Q: What surface does this antibody Fv cover on its target, a MIP18 family-like domain-containing protein from Lacticaseibacillus?

The target sequence is: MQLADYHATTENIDATTDAALTDALVQAVDPELMVDMLNLGLVYHVRRTDNGDYEVQMLLTQIGCPLTDYLDKMVQHAIALVAPDAQVRVQFRLTPAWTMDRMSRVARMTLGV

The starting design is: VH: QVQLVQSGAEVKKPGASVKVSCKASGYTFTRHGINWVRQATGQGLEWMGWIIPGLGLTGYAQKFQGRVTMTRNTSISTAYMELSSLRSEDTAVYYCARLGEKLIGGGFHYWGQGTTVTVSS VL: QSVLTQPPSVSAAPGQKVTISCSGSSSNIGLDYVSWYQQLPGTAPKLLIYDNNKRPSGIPDRFSGSKSGTSATLGITGLQTGDEADYYCGTPDEDEDTGTVFGGGTKLTVL

Predicted structure:
């Protein structure tokens, strides 16, 4: 599986790293939801900088989402499994609007939507 | 035991808004989506949308886009459906519903008692 | 027009058998599980069948479901006067911004 299979775009990421990041992010499951952020369609764009650091853009559904610190930590942890020396910057966006077609069928079945 | 308890009946004039509540108990509120379904008198069931309370993610039926807002308050395990610019054809019983515990191939096993909303001039 | 098509009514005598059909498309019944609901007058719907043919606890085995292609069927045997109700099929629809679609409902009369 690649990040594009979860509606994320990538920049400067080779296929091997893409697969490793995808696996790490899918395994970062929120214990209250039992669903990872990739299957929820929350990861919008992942860029690897020339320095080997990462920039991750995440979609929000509303301003002031109380879970941003939690999601930031989950992304940091997942990327550290693949690139332990990299710095990671997570940016939260309201645009484009998150839509339910970004959710995988697995996520919809798990959450009952 | 899972229970969904809705707010009481409402009478509204055209152009007003209504906000129906659905208080959940007996399960982890944040883990399961709450769906809203309405039924006009003598008519069939009509799905309106859902909310995933843990993240506040919503999906709305196209018919209601721009008029419906679904929200929640996780501290009191309560979901809300607000419908604006009411018309007489919005007169219906509004239900909240949740899928059963078996997620594969599930159906709406849990329903609120329904909230009657009457829109009249 | 409902996305899922059901006959508007069916009737049979106590003790007999009826079937209620639900016709859909490749974007819903063709890809997804089907559920069936019973609605007695003045009450919320009650889940009878999920995952095409499975019964929740407490639903007697005289209620059965099946699915073939883009159609589903609810079967009711040993009809009782208490079975007189409206019956709805429902399924997820894979079209964008669509959650659950319901059939138009079938009124069962027990004569």
């Amino acid at each position: 599986m690649q990040l594009a299979d979860y509606h994320a775009t990538t920049e400067n990421i080779d296929a091997t790293t893409d697969a490793a990041l995808t696996d790490a992010l899918v395994q970062a499951v929120d214990p209250e939801l039992m669903v990872d952020m990739l299957n929820l369609g929350l990861v919008y764009h992942v860029r690897r900088t020339d320095n080997g650091d990462y920039e991750v853009q995440m979609l929000l559904t509303q301003i002031g989402c109380p879970l941003t610190d939690y999601l930031d930590k989950m992304v940091q942890h997942a990327i550290a499994l693949v690139a332990p020396d990299a710095q990671v910057r997570v940016q939260f966006r309201l645009t484009p609007a998150w839509t339910m077609d970004r959710m995988s069928r697995v996520a919809r079945m798990t959450l009952g939507v | 035991q899972v229970q969904l308890v809705q707010s009481g009946a409402e009478v509204k004039k055209p152009g007003a808004s209504v906000k129906v509540s659905c208080k959940a108990s007996g399960y982890t509120f944040t883990r399961h989506g709450i769906n809203w379904v309405r039924q006009a008198t003598g008519q069939g069931l009509e799905w309106m949308g859902w909310i995933i309370p843990g993240l506040g993610l919503t999906g709305y039926a196209q018919k209601f886009q721009g008029r419906v807002t679904m929200t929640r308050n996780t501290s009191i395990s309560t979901a809300y459906m607000e419908l604006s610019s009411l018309r007489s054809e919005d007169t219906a019983v509004y239900y909240c519903a949740r899928l059963g515990e078996k997620l594969i191939g599930g159906g709406f096993h849990y329903w609120g008692q329904g909230t009657t909303v009457t829109v009249s001039s | 027009q409902s996305v899922l098509t059901q006959p508007p009514s069916v009737s049979a005598a106590p003790g007999q058998k009826v079937t209620i059909s639900c016709s859909g498309s490749s974007s819903n019944i063709g890809l997804d599980y089907v559920s069936w609901y019973q609605q007695l007058p003045g009450t919320a719907p009650k889940l009878l069948i999920y995952d095409n043919n499975k019964r929740p606890s407490g639903i007697p085995d005289r209620f059965s479901g099946s699915k073939s292609g883009t159609s589903a069927t609810l079967g009711i045997t040993g009809l009782q006067t208490g079975d007189e109700a409206d019956y709805y099929c429902g399924t997820p629809d894979e079209d964008e911004d669509t959650g659950t679609v319901f059939g138009g409902g079938t009124k069962l009369t027990v004569l």

A: It covers a largely hydrophobic patch around W98, M100, M103 and the terminal L111, G112 and V113, with acidic E32 at one edge and basic R105 and R108 at another. Binder residues carry HC or LC, for heavy or light chain, and unprefixed ones are the target's. Numbering runs sequentially along each chain. All structures here are computed, and their effects on binding are predicted rather than measured.

Q: What does LC P92->W do in the first round?

A: This CDR-L3 proline has no stable contact with the target. The swap is predicted to boost binding and becomes the running best. The tryptophan lies against R108, and LC D32 gains a salt bridge to that arginine, although HC I104 leaves M109. A broad aromatic ring plausibly suits the arginine's flat, charged end.

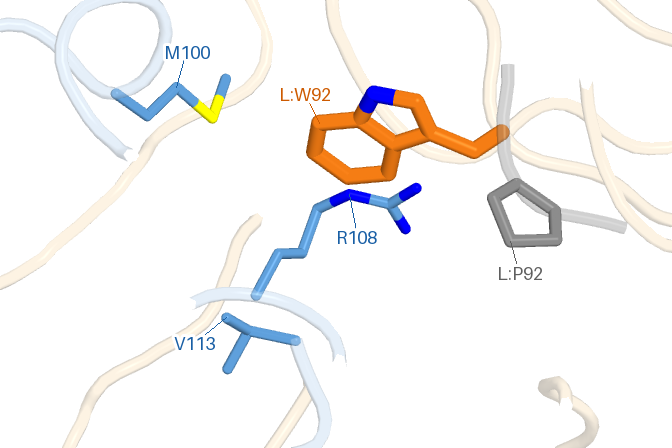
LC P92->W near M100, R108 and V113, with the old side chain gray, the new one orange and target residues blue. In every panel, a dashed line is a polar contact in that particular model; only those that persist from model to model count as bonds in the text.

Q: What about HC G107->E with LC L31->P?

A: The CDR-H3 glycine makes no lasting contact, while the CDR-L1 leucine hydrogen-bonds to R105 through its backbone. Predicted binding is about level, so the running best stays. Neither new residue engages the target, and the bridge from LC D32 to R108 goes. HC I104 returns to M109, which may offset the losses.

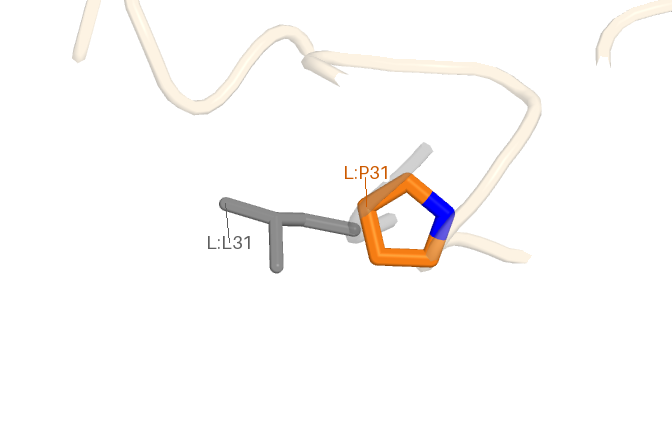
LC L31->P, with no target residue near enough to draw.

Q: And HC G59->N with LC D32->P?

A: HC G59 in CDR-H2 grazes M100, and LC D32 in CDR-L1 pairs with both R105 and R108. This variant comes out behind in the prediction and is dropped. The asparagine meets M100 as HC W47 loses it, and the proline holds nothing. Losing the salt bridges is a likely cause, though neither swap is tested alone.

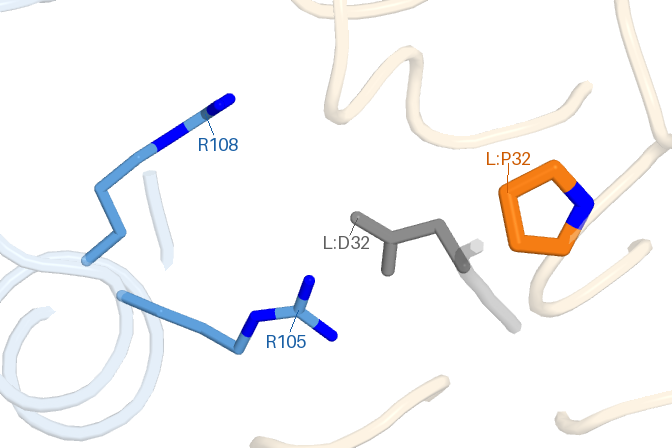
LC D32->P beside target R105 and R108.

Q: How do HC I52->R and HC L57->V fare?

A: Both sit in CDR-H2, the isoleucine against M103, L111 and V113, the leucine against T61 and W98. The predicted loss is large, and neither is kept. The variant cannot be placed reliably, so its contacts are unknown. Burying a charge among hydrophobic side chains is probably costly, and valine may fall short of the leucine's partners.

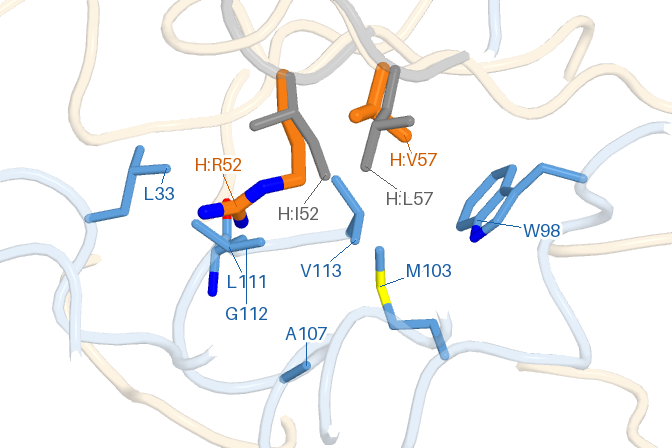
HC I52->R and HC L57->V, overlaid on the earlier design's pose near W98, M103, L111 and V113.

Q: What happens with HC G33->S and HC L99->T?

A: HC G33 in CDR-H1 shares a backbone-to-backbone hydrogen bond with L111, and HC L99 in CDR-H3 rests on G112. The predicted effect is negative, leaving the running best in place. The threonine bonds to the L111 backbone and some contacts appear elsewhere, but the serine only brushes the target's tail and HC I52 loses V113. Close backbone pairing may need the room that glycine leaves.

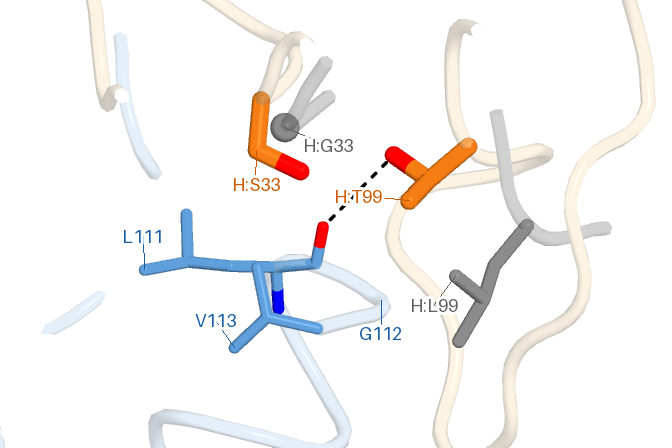
HC G33->S and HC L99->T beside L111, G112 and V113.

Q: And HC I52->W with LC D32->W?

A: The isoleucine nestles among M103, L111 and V113, and the aspartate bridges R105 and R108. The pair is predicted to diminish binding sharply and is discarded. No trustworthy pose emerges. Tryptophan may be too bulky for the first site, and it lacks the negative charge that suits the second.

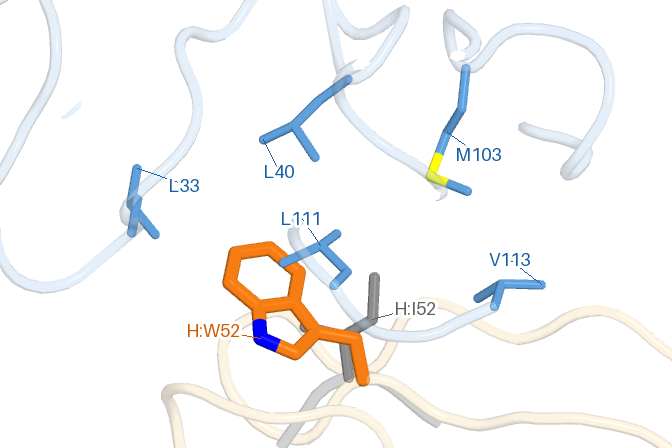
HC I52->W among L33, L40, M103, L111 and V113.

Q: What comes of LC D32->Y with LC W92->P?

A: Both old residues contact R108, and the aspartate also holds R105. The variant falls far behind in the prediction, so both old residues stay. There is no dependable structure to inspect, but removing the acid and the ring together plausibly leaves the basic edge poorly matched.

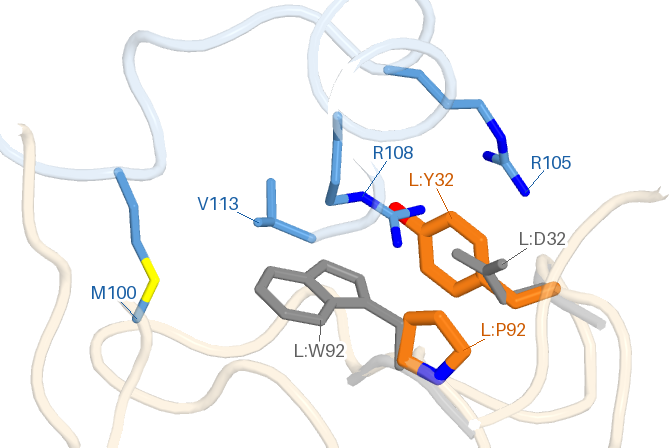
LC D32->Y and LC W92->P, overlaid on the earlier design's pose near M100, R105, R108 and V113.

Q: What does HC K102->A do alone?

A: This CDR-H3 lysine leans on T110. The predicted effect is neutral, and the swap is not adopted. Alanine still reaches T110, suggesting that the long, charged end adds little in this design.

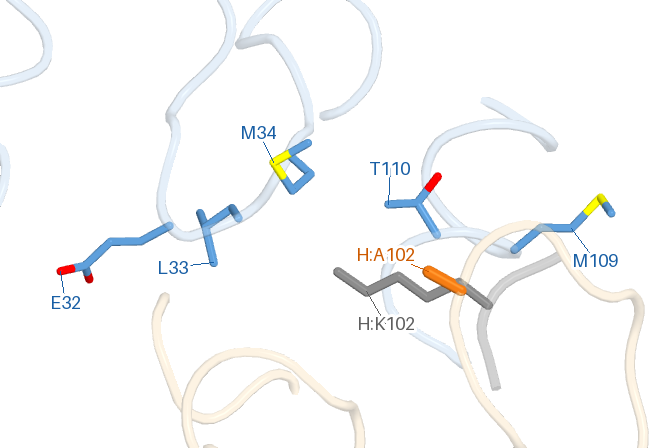
HC K102->A near E32, L33, M34, M109 and T110.

Q: How about HC T30->E with LC L31->I?

A: The CDR-H1 threonine skims E32 and L33, and the leucine has its backbone bond to R105. The prediction is essentially unchanged, as is the running best. The glutamate only grazes L33, and isoleucine keeps the bond, as one might expect of a main-chain contact.

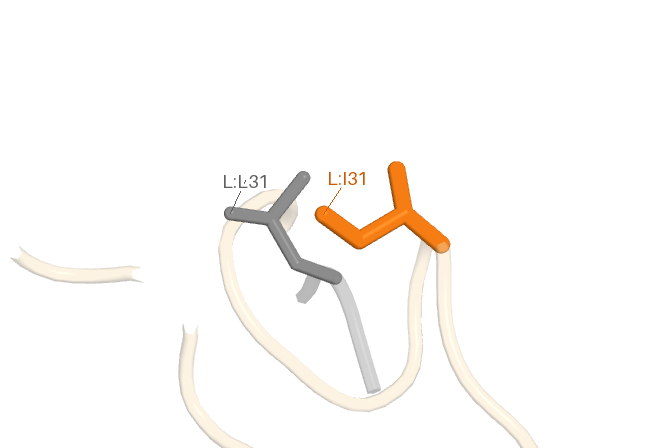
LC L31->I, with no target residue within drawing distance.

Q: What follows from HC R31->G and HC G54->R?

A: HC R31 in CDR-H1 lies against E32 and hydrogen-bonds to the backbones of P31 and E32. HC G54 in CDR-H2 hardly reaches L33 and L67. Together the swaps give a predicted gain and enter the running best.

The new glycine gives up those bonds, but HC R54 forms salt bridges with D30 and E32 and stretches along L33 and L67. HC K102 also bonds to the L33 backbone. Arginine's charged tip and greasy stem seem suited to acids flanked by leucines, though the credit belongs to the pair.

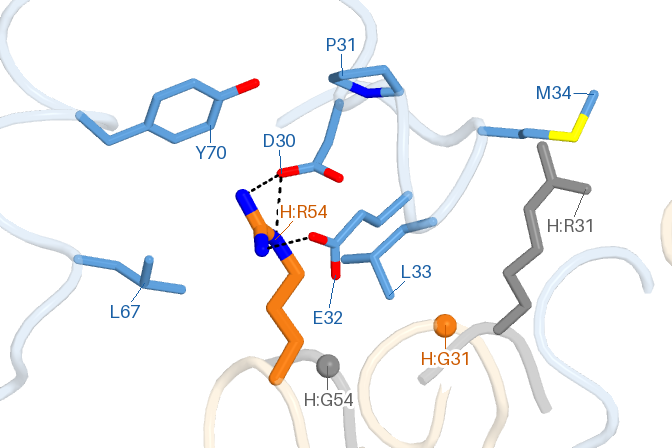
HC G54->R and HC R31->G near D30, P31, E32, L33 and L67.

Q: And LC D32->Y with LC E94->Y?

A: LC D32 pairs with R105 and R108, while LC E94 in CDR-L3 now only brushes R108. The predicted effect is strongly negative, and the variant is set aside. Its placement is too uncertain to give contacts. Removing both acids probably spoils the charge match, with the closely engaged aspartate the likelier cause.

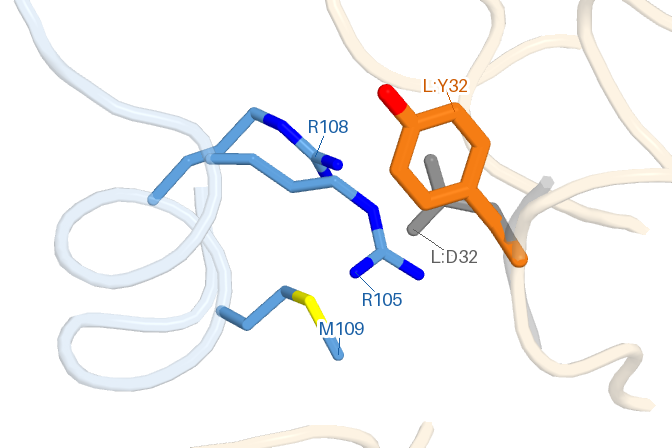
LC D32->Y, overlaid on the earlier design's pose beside R105, R108 and M109.

Q: What about HC R54->G with LC W92->P?

A: The arginine engages D30, E32, L33 and L67, and the tryptophan touches R108 and V113. The variant comes out roughly even in the prediction, so the running best keeps both. Glycine just skims L67, proline has no stable partner, and LC D32 loses R108, while HC K102 gains a bond to the T110 backbone. These contacts don't explain the tie, which cautions against calling either old residue essential.

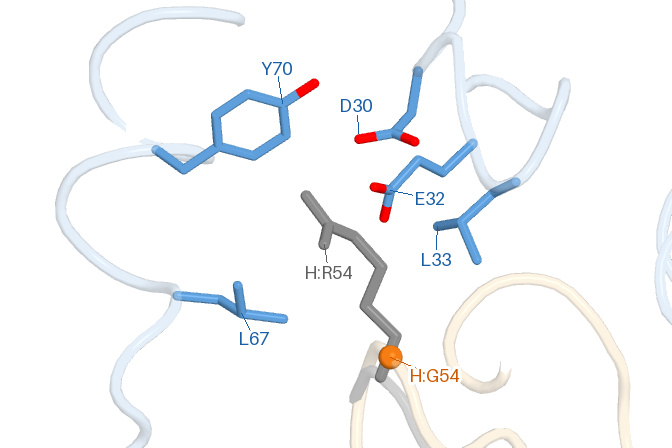
HC R54->G near D30, E32, L33, L67 and Y70.

Q: How does the round with HC H32->L and HC L103->K go?

A: The CDR-H1 histidine lightly touches L111, and the CDR-H3 leucine rests on T110. This pair comes out ahead in the prediction and is carried forward. HC L32 settles against L111, whereas HC K103 only grazes M109 and T110. Better hydrophobic contact with L111 is a reasonable explanation, but the swaps are not separated.

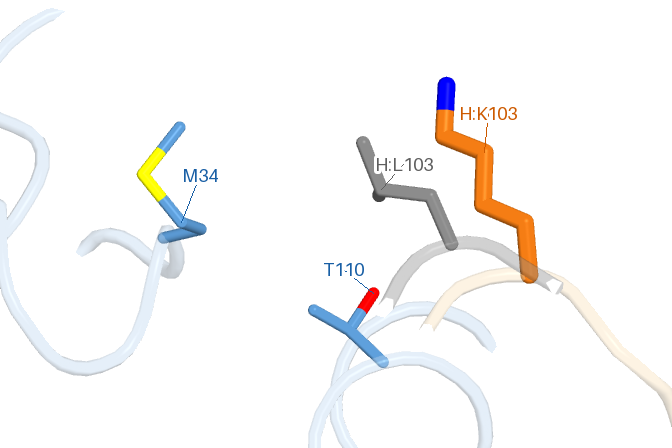
HC L103->K near M34 and T110.

Q: And HC L99->A with HC I104->T?

A: In CDR-H3, the leucine sits against G112 and the isoleucine scarcely meets M109. The swaps are predicted to boost binding, and both join the running best. Alanine keeps the G112 contact, and threonine has no regular partner. No new contact accounts for the gain, though smaller side chains might let the loop fit more easily.

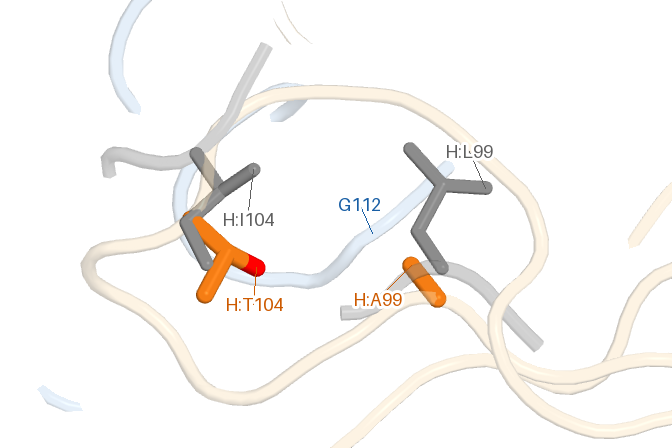
HC L99->A and HC I104->T with target G112.

Q: What do HC I52->L and HC R54->G do?

A: The isoleucine contacts M103, L111 and V113, and the arginine spans D30, E32, L33 and L67. The result is a predicted loss, so neither swap stays. Leucine touches L33 and L111 but misses M103 and V113, and glycine forfeits the salt bridges. HC W50 loses M100 while gaining a bond to the G112 backbone. Both the altered branching and the missing charge may contribute.

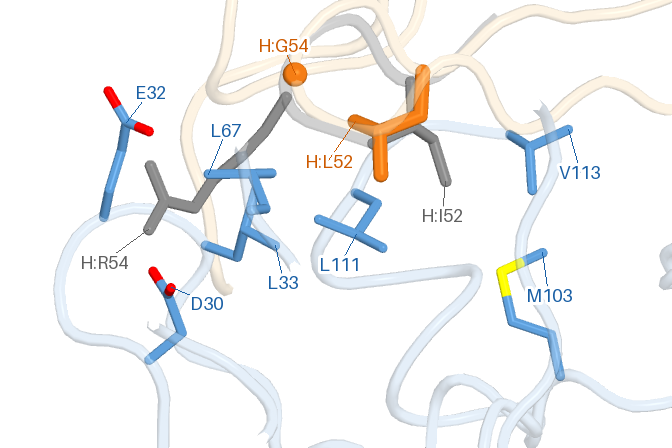
HC R54->G and HC I52->L near D30, E32, L33, M103, L111 and V113.

Q: How about HC W50->L with HC I52->Y?

A: The CDR-H2 tryptophan covers W98, M100, M103 and V113, beside the isoleucine on M103, L111 and V113. Predicted binding diminishes greatly, and the running best stands. Tyrosine keeps the isoleucine's partners and adds W98, but leucine reaches only M100 and V113. HC N35 loses its hydrogen bond to G112, and HC L55 leaves L33. Moving the aromatic bulk probably disturbs the central fit, despite a new salt bridge from LC E94 to R108.

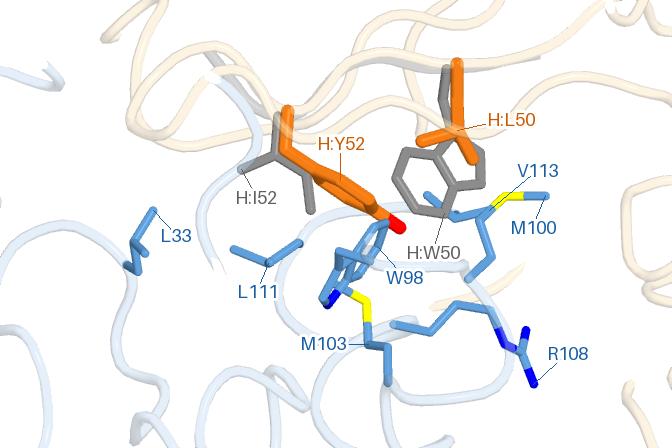
HC I52->Y and HC W50->L among W98, M100, M103, L111 and V113.

Q: And HC R54->G with HC A99->S?

A: The arginine bridges D30 and E32 while lying along L33 and L67, and the alanine meets G112. The variant comes out behind in the prediction and is not kept. Serine still meets G112, but glycine retains only a glancing touch on L67. The lost salt bridges may matter, although an earlier variant without them ties, so serine's polarity could share the blame.

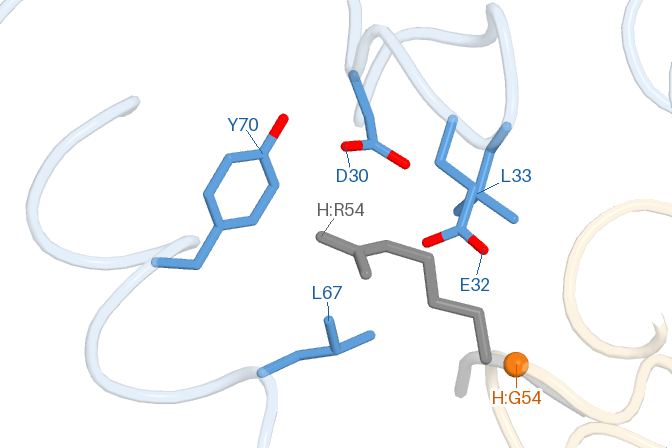
HC R54->G beside D30, E32, L33, L67 and Y70.

Q: Which design is best overall?

A: It combines LC P92->W with HC R31->G, HC H32->L, HC G54->R, HC L99->A, HC L103->K and HC I104->T. It comes out far ahead of the start in the prediction, with a confidently modelled interface.

Its sequence is: VH: QVQLVQSGAEVKKPGASVKVSCKASGYTFTGLGINWVRQATGQGLEWMGWIIPRLGLTGYAQKFQGRVTMTRNTSISTAYMELSSLRSEDTAVYYCARAGEKKTGGGFHYWGQGTTVTVSS VL: QSVLTQPPSVSAAPGQKVTISCSGSSSNIGLDYVSWYQQLPGTAPKLLIYDNNKRPSGIPDRFSGSKSGTSATLGITGLQTGDEADYYCGTWDEDEDTGTVFGGGTKLTVL

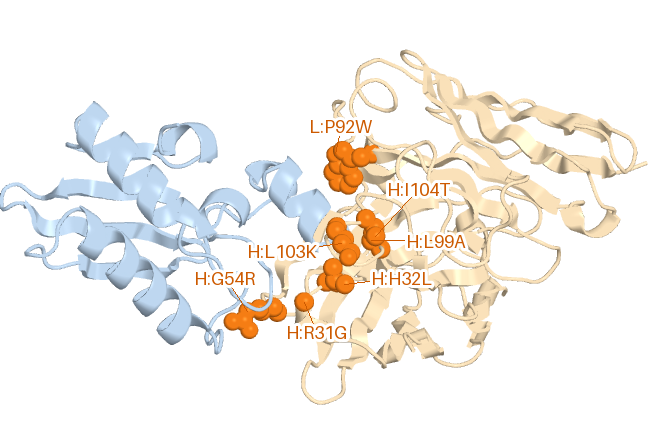
The whole final complex, with the target pale blue, the binder pale orange and side chains that differ from the start as orange spheres.

Q: What does this target want from a binder?

A: The predictions favor a closely fitted hydrophobic center, with aromatic HC W50 and branched HC I52 covering W98, M100, M103, L111 and V113 between them. Along the target's tail, they favor HC G33 and HC N35 for hydrogen bonds to the backbone, nonpolar HC L32 against L111, and small HC A99 against G112.

At the edges they favor opposite charges. Acidic LC D32 faces R105 and R108, with the ring of LC W92 alongside, and basic HC R54 faces D30 and E32. Support for those last two binder residues is mixed, since removing both leaves predicted binding level.

The things to avoid are charge or reshaping at HC I52, shrinking HC W50, adding a side chain at HC G33, and removing the acid at LC D32. Every variant with such a swap shows a predicted loss, though each also carries a second swap.